The target is the dimerisation domain-containing protein of a plant O-methyltransferase from Pentapetalae.

Target sequence: MGSEVRASHELLQAQAHIWNHIFSFINSMSLKCAVQLGIPDVIQKHGQPITLSELVSALPISPTKAHFIPRLMRILVHSGFFAQESLSGGEQGYVLTDASALLLKDNPMSPRPFLLAMLNPILTDPWQYLTTWFQNDFPKIRRFMWCMG

Starting minibinder: MSKKEKKVKKKYKNLLETLDEAQDLLLEIADYYGDKKVRKKIEFIYDSPKKYLKTILKNGFSDKSEKFLSKAMKDFLEAEEEFEEEEEEED

Folding the sequences together gives this model.
Amino acid sequence: MGSEVRASHELLQAQAHIWNHIFSFINSMSLKCAVQLGIPDVIQKHGQPITLSELVSALPISPTKAHFIPRLMRILVHSGFFAQESLSGGEQGYVLTDASALLLKDNPMSPRPFLLAMLNPILTDPWQYLTTWFQNDFPKIRRFMWCMG
Amino acid sequence: MSKKEKKVKKKYKNLLETLDEAQDLLLEIADYYGDKKVRKKIEFIYDSPKKYLKTILKNGFSDKSEKFLSKAMKDFLEAEEEFEEEEEEED
């Protein structure tokens, strides 16, 4: 009974660990998108918690896709890059966390340029060939397919 | 050095090790497929974050280290701009 409970708990932790690893890709791409859209910089410039409508109005996005921004922000709030605070009227506003404040364009110590460079498709696409590379032993098959237009 | 500081420092050492292993694997893939442009980009893009993280490990992430971290970022941005210009001219 005690050893079975401990083993079941360890398996639940192991499964959670796998899902966290799978979700790391989703969190990274969501963060890249937020940085490319300038979300941290828009929030900083606003100077107070920014409402969803204020945020959307300041972003360089298609008006027909504005309703997807709260979905993106939910992912990033959950992963700790933004937070929500109540405004005096009861409406919710987004604020920076210490993590997203480190991604501001005007921060000379920011790792923002590394984030954008390392998550560029030219550097992420080669990971798709890691398994094939392990399985094959052909000398120079051809150019990377992700470089083909 | 506090226990919190030791834990953060170990995290940064682990990040550096992961970057080394990741760069090595990507270079092997690029070499296997014979893509010299991607190989050069992997070397450049992965080497710069290593220097940045080593600076944090050595000096911390503070006002004292700001000039070292800012210089590392400035050097990366200047080198990235030169690298992109060379690629465009080759096309």

The structures are computed, and every change in binding described here was predicted rather than measured.

The first step, Met73Val in the binder's third helix, was predicted to boost binding. Methionine had rested on target Pro113 and Phe114, while valine kept Pro113 and met target Met109 instead. A compact, nonpolar side chain probably suits this greasy patch. The swap was carried forward.

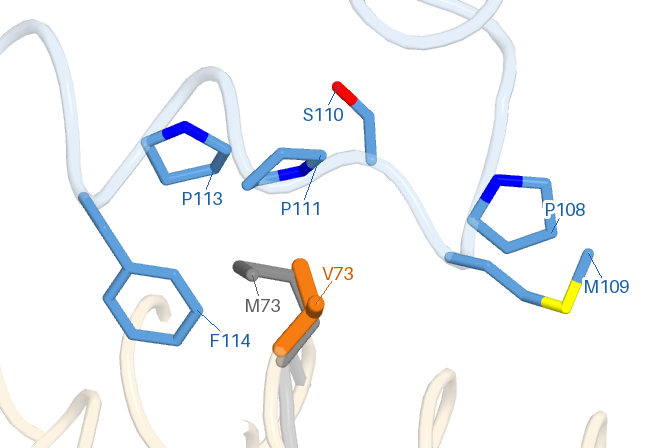
Met73Val near target Met109, Pro113 and Phe114, with the old side chain gray, the new one orange and target residues blue. The close-ups each come from a single predicted structure, whose polar contacts are dashed; the discussion ignores those that don't recur across predictions.

Tyr33Asn+Tyr52Trp was predicted to bind worse than the best design so far. In the first helix, Tyr33 had touched target Tyr129, Met145 and Trp146, and the small, polar asparagine kept only Tyr129. In the second, tryptophan preserved Tyr52's contacts, including a hydrogen bond to the target Met109 backbone. Either swap could have been responsible.

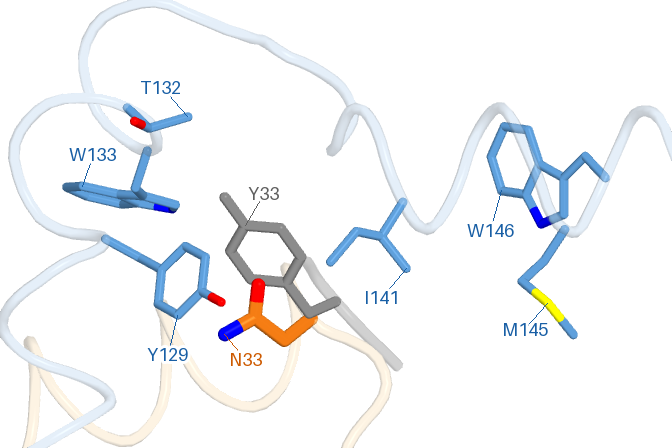
Tyr33Asn beside target Tyr129, Met145 and Trp146.

Val73Gln+Glu80Met was predicted to be very damaging. Glutamine hydrogen-bonded to the backbone of target Asn107 and Ser110 but left Met109, while position 80 only grazed target Ala117 before and after. The new bonds may not have repaid the cost of burying a polar amide.

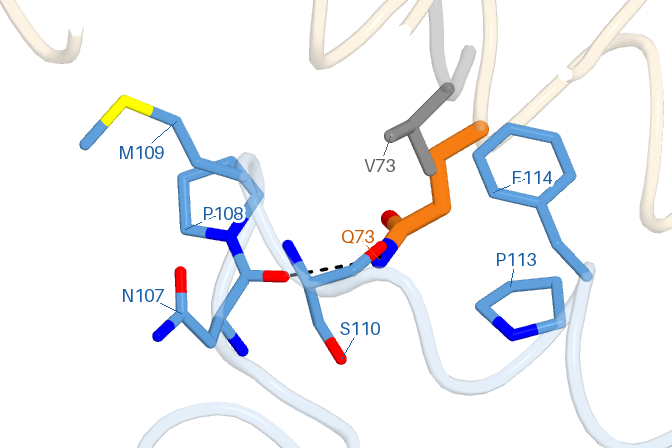
Val73Gln among target Asn107, Met109, Ser110 and Pro113.

Ser48Trp+Phe76Met was predicted to diminish binding sharply. Tryptophan, despite its size, found no partner beyond the target Phe114 that serine already touched. Methionine at 76 kept target Pro113 and Phe114 but lost Ala117. Crowding at 48 or the missing ring at 76 could account for the drop.

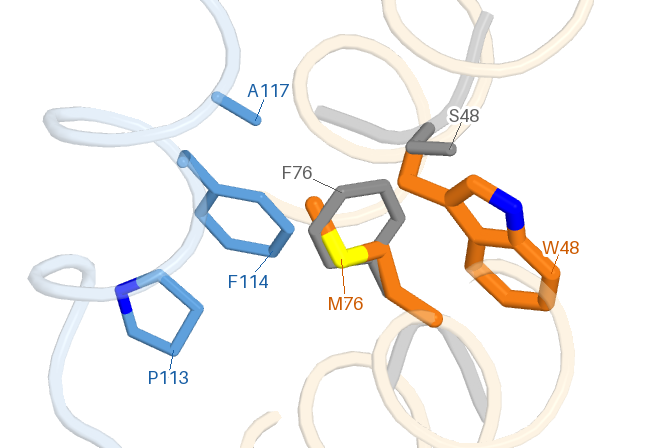
Phe76Met and Ser48Trp around target Pro113, Phe114 and Ala117.

With Ile45Met+Glu66Leu, the design was predicted to bind worse. Ile45, in the second helix, had spanned target Ala117, Met118 and Leu123, and methionine let go of Met118. Position 66 stayed against target Met109. Branched isoleucine may fill its site better than a flexible chain, though the swaps were not separated.

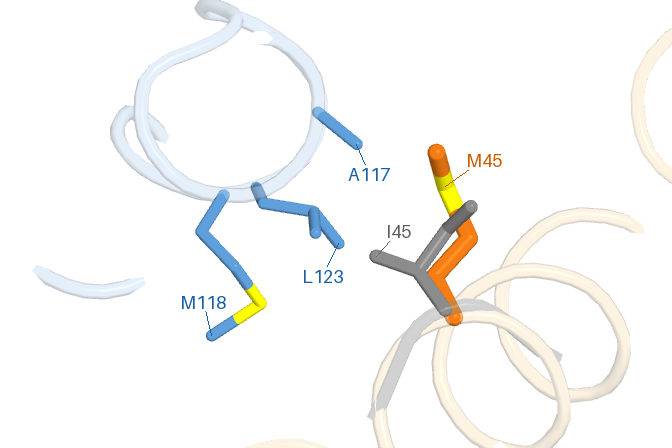
Ile45Met facing target Ala117, Met118 and Leu123.

Ala22Leu+Leu25Tyr was predicted to bind far worse. Both original first-helix residues had lain against target Trp127, with Leu25 also reaching Leu130. The variant could not be placed reliably on the target, so its contacts are unknown. Enlarging both side chains plausibly overfilled a close fit.

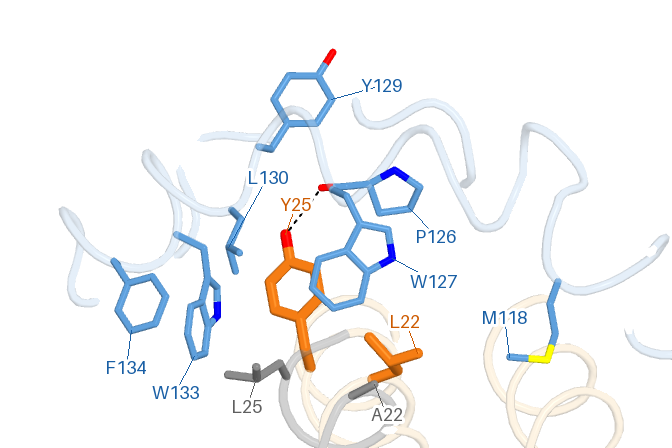
Leu25Tyr and Ala22Leu near target Trp127, Leu130 and Trp133.

A large predicted loss of binding followed Tyr33Leu+Tyr46Phe+Lys50Ile+Val73Asn. Leu33 kept only target Tyr129, Phe46 stayed on target Met118, and position 50 had no lasting contact in either form. Asparagine at 73 lost target Met109, as glutamine had. That made a polar residue there a suspect again, albeit one of several.

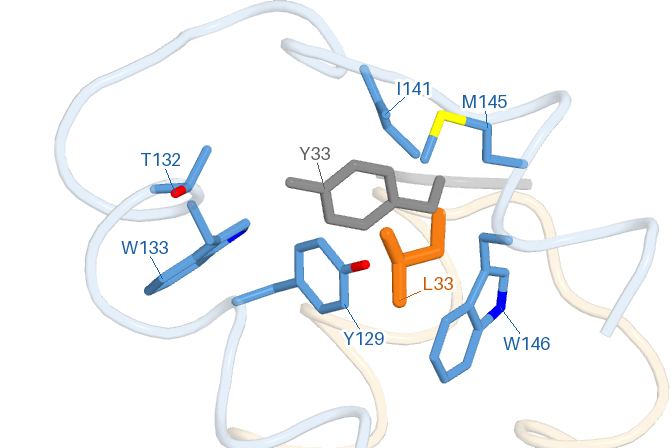
Tyr33Leu beside target Tyr129, Met145 and Trp146.

Glu66Met+Ser70Asn was predicted to diminish binding. These third-helix positions kept their respective target partners, Met109 and Pro108. Elsewhere, binder Lys41 lost target Leu123 and binder Phe61 lost target Leu102, but the contacts offered no clear explanation.

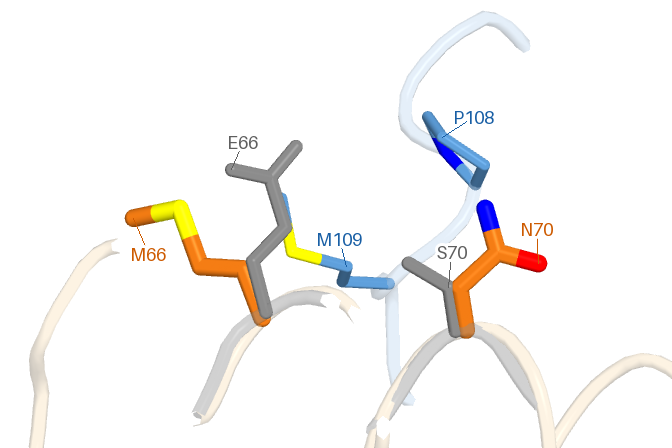
Ser70Asn and Glu66Met next to target Pro108 and Met109.

Val38Ile, in the second helix, was predicted to be tolerated, leaving binding about the same. Valine had touched target Ile122 and Trp146, and the slightly longer isoleucine retained only Trp146. The swap was not kept.

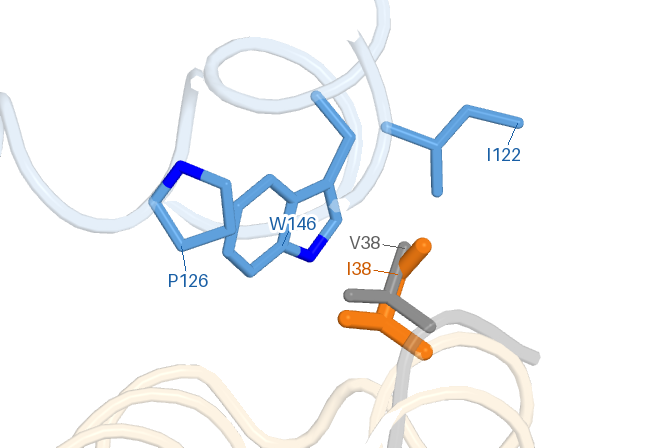
Val38Ile near target Ile122, Pro126 and Trp146.

Tyr33Leu+Ser70Val was predicted to be advantageous, and it became the best design so far. Valine kept serine's contact with target Pro108 and added Met109, a sensible pairing of nonpolar groups. Leu33 gave up target Met145 and Trp146, so those contacts were apparently dispensable. Along the first helix, binder Leu25, Ile29 and Tyr32 picked up target Trp133, Pro126 and Thr132, respectively. Those gains had also appeared in poorer variants, and neither swap could be credited alone.

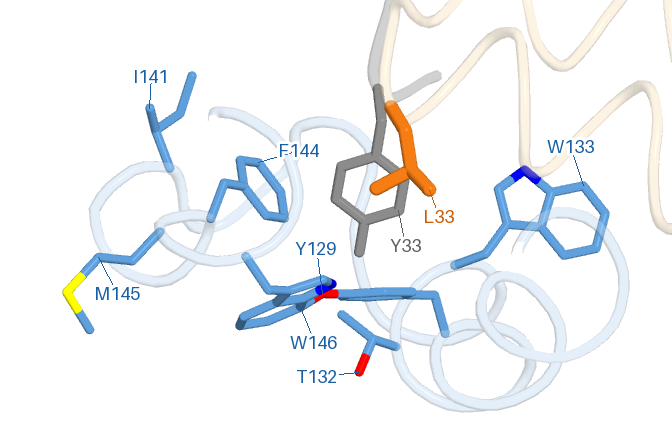
Tyr33Leu with target Tyr129, Thr132, Trp133, Met145 and Trp146.

Ala22Ser+Leu69Met was predicted to make little difference and was left behind. Serine still touched target Trp127, and methionine, like leucine, met target Met109. Both swaps roughly conserved size, which may be why they were accommodated.

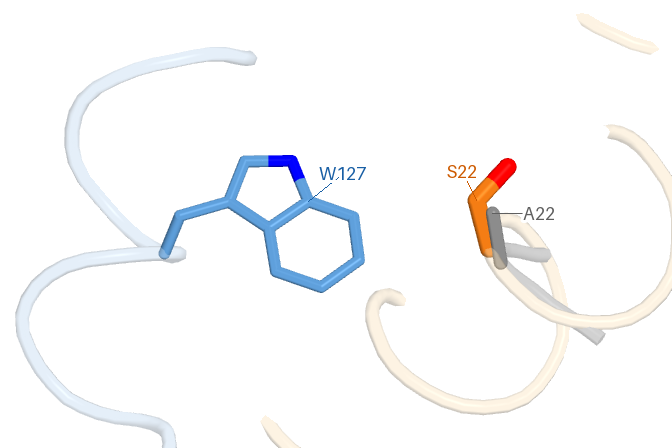
Ala22Ser against target Trp127.

Glu66Lys likewise left predicted binding about level and was not adopted. Lysine touched target Met109 just as glutamate had. Since the charge was reversed, its sign seemed to matter little here.

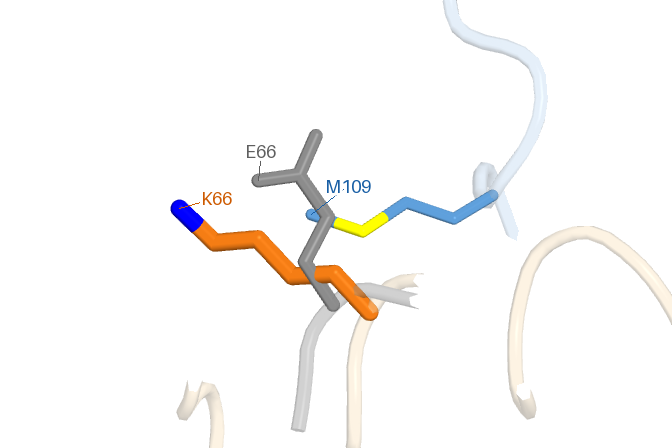
Glu66Lys beside target Met109.

The step Leu19Arg+Leu26Phe+Glu28Ala+Phe76Met was predicted to bind worse. Arginine lost Leu19's faint contact with target Met118, Phe26 spread from target Trp127 onto Leu123 and Pro126, and Ala28 stayed on target Trp133. Met76 again lost target Ala117. Binder Leu25 and Ile29 both came away from target Trp133, suggesting that the first helix had been unseated a little, though no single swap could be blamed.

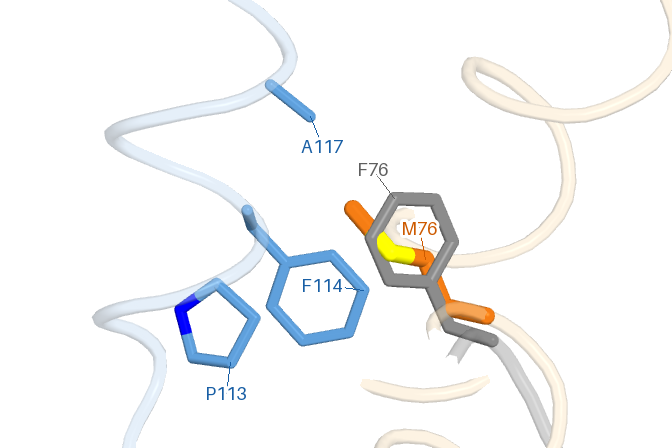
Phe76Met facing target Pro113, Phe114 and Ala117.

Val38Ile, retried on the newer design, was again predicted to be neutral and was not kept. Where valine had rested on target Ile122, isoleucine only brushed Ile122 and Pro126. Its extra carbon seemed to add little useful packing.

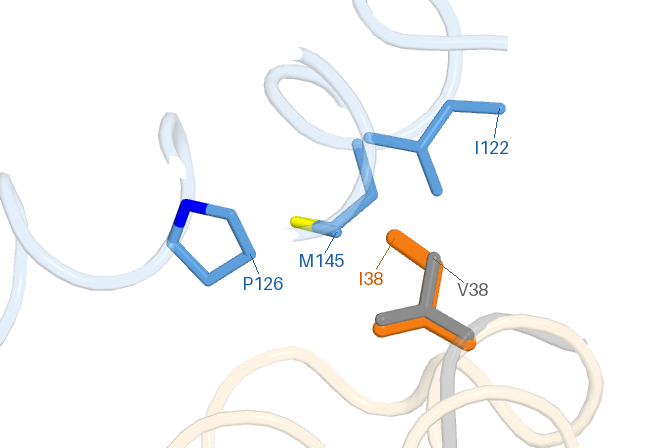
Val38Ile near target Ile122, Pro126 and Met145.

Glu66Leu+Val73Ser was predicted to be severely damaging. Leu66 stayed on target Met109. Val73, which in this design touched target Met109 and Phe114, gave way to a serine that reached only Pro113, and binder Leu69 and Val70 lost Met109 too. The small hydroxyl side chain may have undone the whole nonpolar cluster, although Leu66 could have contributed.

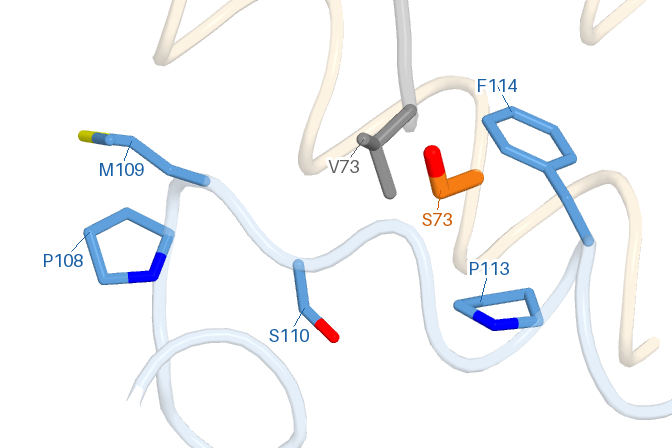
Val73Ser among target Met109, Pro113 and Phe114.

Predicted binding fell with Leu26Trp+Tyr32Phe. Trp26 kept target Trp127 and added both packing and a backbone hydrogen bond at target Leu123. Phe32 retained tyrosine's contacts with target Thr132, Trp133 and the loop from Asn136 to Pro139, but without a hydroxyl it lost the hydrogen bond to the Phe138 backbone. That loss or the bulk at 26 could explain the result.

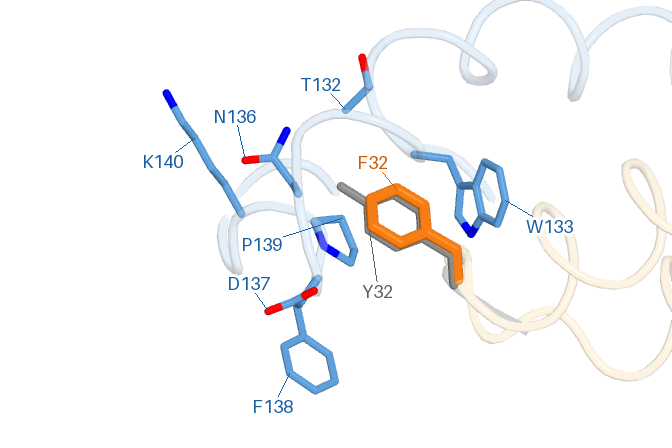
Tyr32Phe beside target Trp133 and the loop containing Phe138.

Val38Ile+Lys41Tyr+Pro49Val+Phe76Tyr was predicted to bind better, and all these swaps were carried forward. Ile38 now lay against target Pro126 as well as Ile122, and Tyr41 replaced a charged side chain with a ring on Ile122. Val49 kept proline's contacts with target Phe114 and Met118, and may have steadied the second helix by restoring a backbone NH. Tyr76 held target Pro113 and Phe114 but lost Ala117, so that loss alone probably did not explain the Met76 results. Since Val38Ile had been neutral by itself, the gain likely needed at least one of the others.

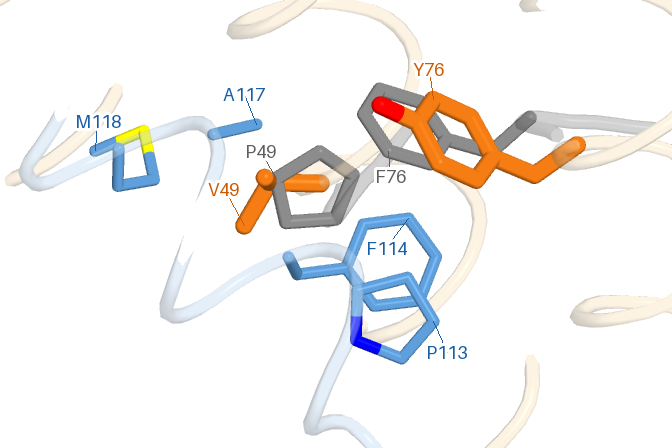
Phe76Tyr and Pro49Val around target Pro113, Phe114, Ala117 and Met118.

Leu33Asn+Tyr41Phe+Val70Met+Val73Trp was predicted to bind much worse. Asn33 kept only a faint hold on target Tyr129, while Phe41 added target Leu123 to Ile122. Met70 lost target Pro108 and Met109, and Trp73 moved from Met109 to target Pro113 and Leu116. The larger residues may have pushed the third helix off its patch, but the swaps were not tested apart.

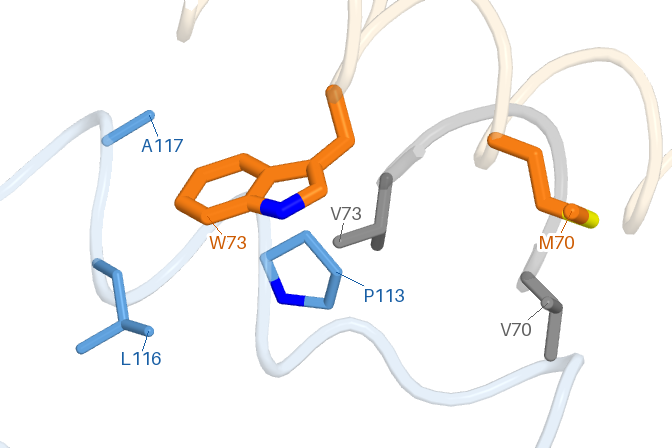
Val73Trp and Val70Met near target Pro113, Leu116 and Ala117, with the old binder laid onto the new pose.

The best design overall carried Tyr33Leu+Val38Ile+Lys41Tyr+Pro49Val+Ser70Val+Met73Val+Phe76Tyr. It was predicted to bind far better than the start, with a confidently modelled interface.

Final sequence: MSKKEKKVKKKYKNLLETLDEAQDLLLEIADYLGDKKIRKYIEFIYDSVKKYLKTILKNGFSDKSEKFLVKAVKDYLEAEEEFEEEEEEED

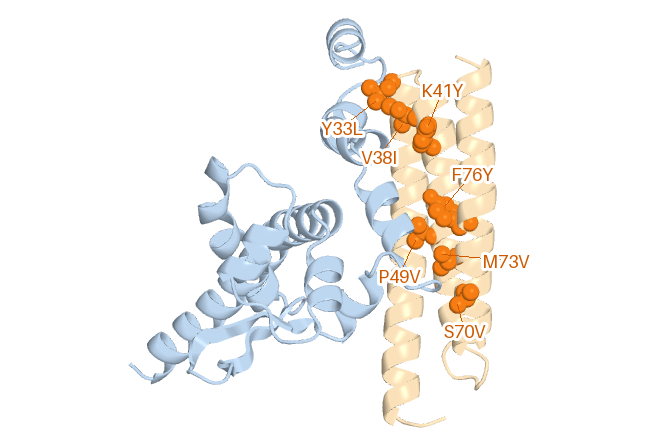
The whole final complex, with the target pale blue, the binder pale orange and side chains that differ from the start as orange spheres.

For this target, the predictions favor a mostly nonpolar face with closely fitted side chains. On the binder's first helix, that means a small residue at 22 and aliphatic ones at 25, 26, 29 and 33, covering target Pro126, Trp127, Tyr129, Leu130 and Trp133. Tyr32 sits against the target's Phe138 loop, although its hydrogen bond there was absent from the final model. On the second helix, branched residues at 38, 42, 45 and 49 and tyrosines at 41, 46 and 52 cover the target from Met109 to Pro126. On the third, the predictions favor valines at 70 and 73 against target Met109 and an aromatic ring at 76 on target Pro113 and Phe114, while position 66 accepts either charge.

The clearest lesson concerns binder position 73, where valine alone improved predicted binding and every variant with a polar residue or tryptophan fared far worse. The predictions also argue against extra bulk at 22, 25, 26 and 48, asparagine at 33, and methionine at 45 or 76, though all these warnings come from combined swaps.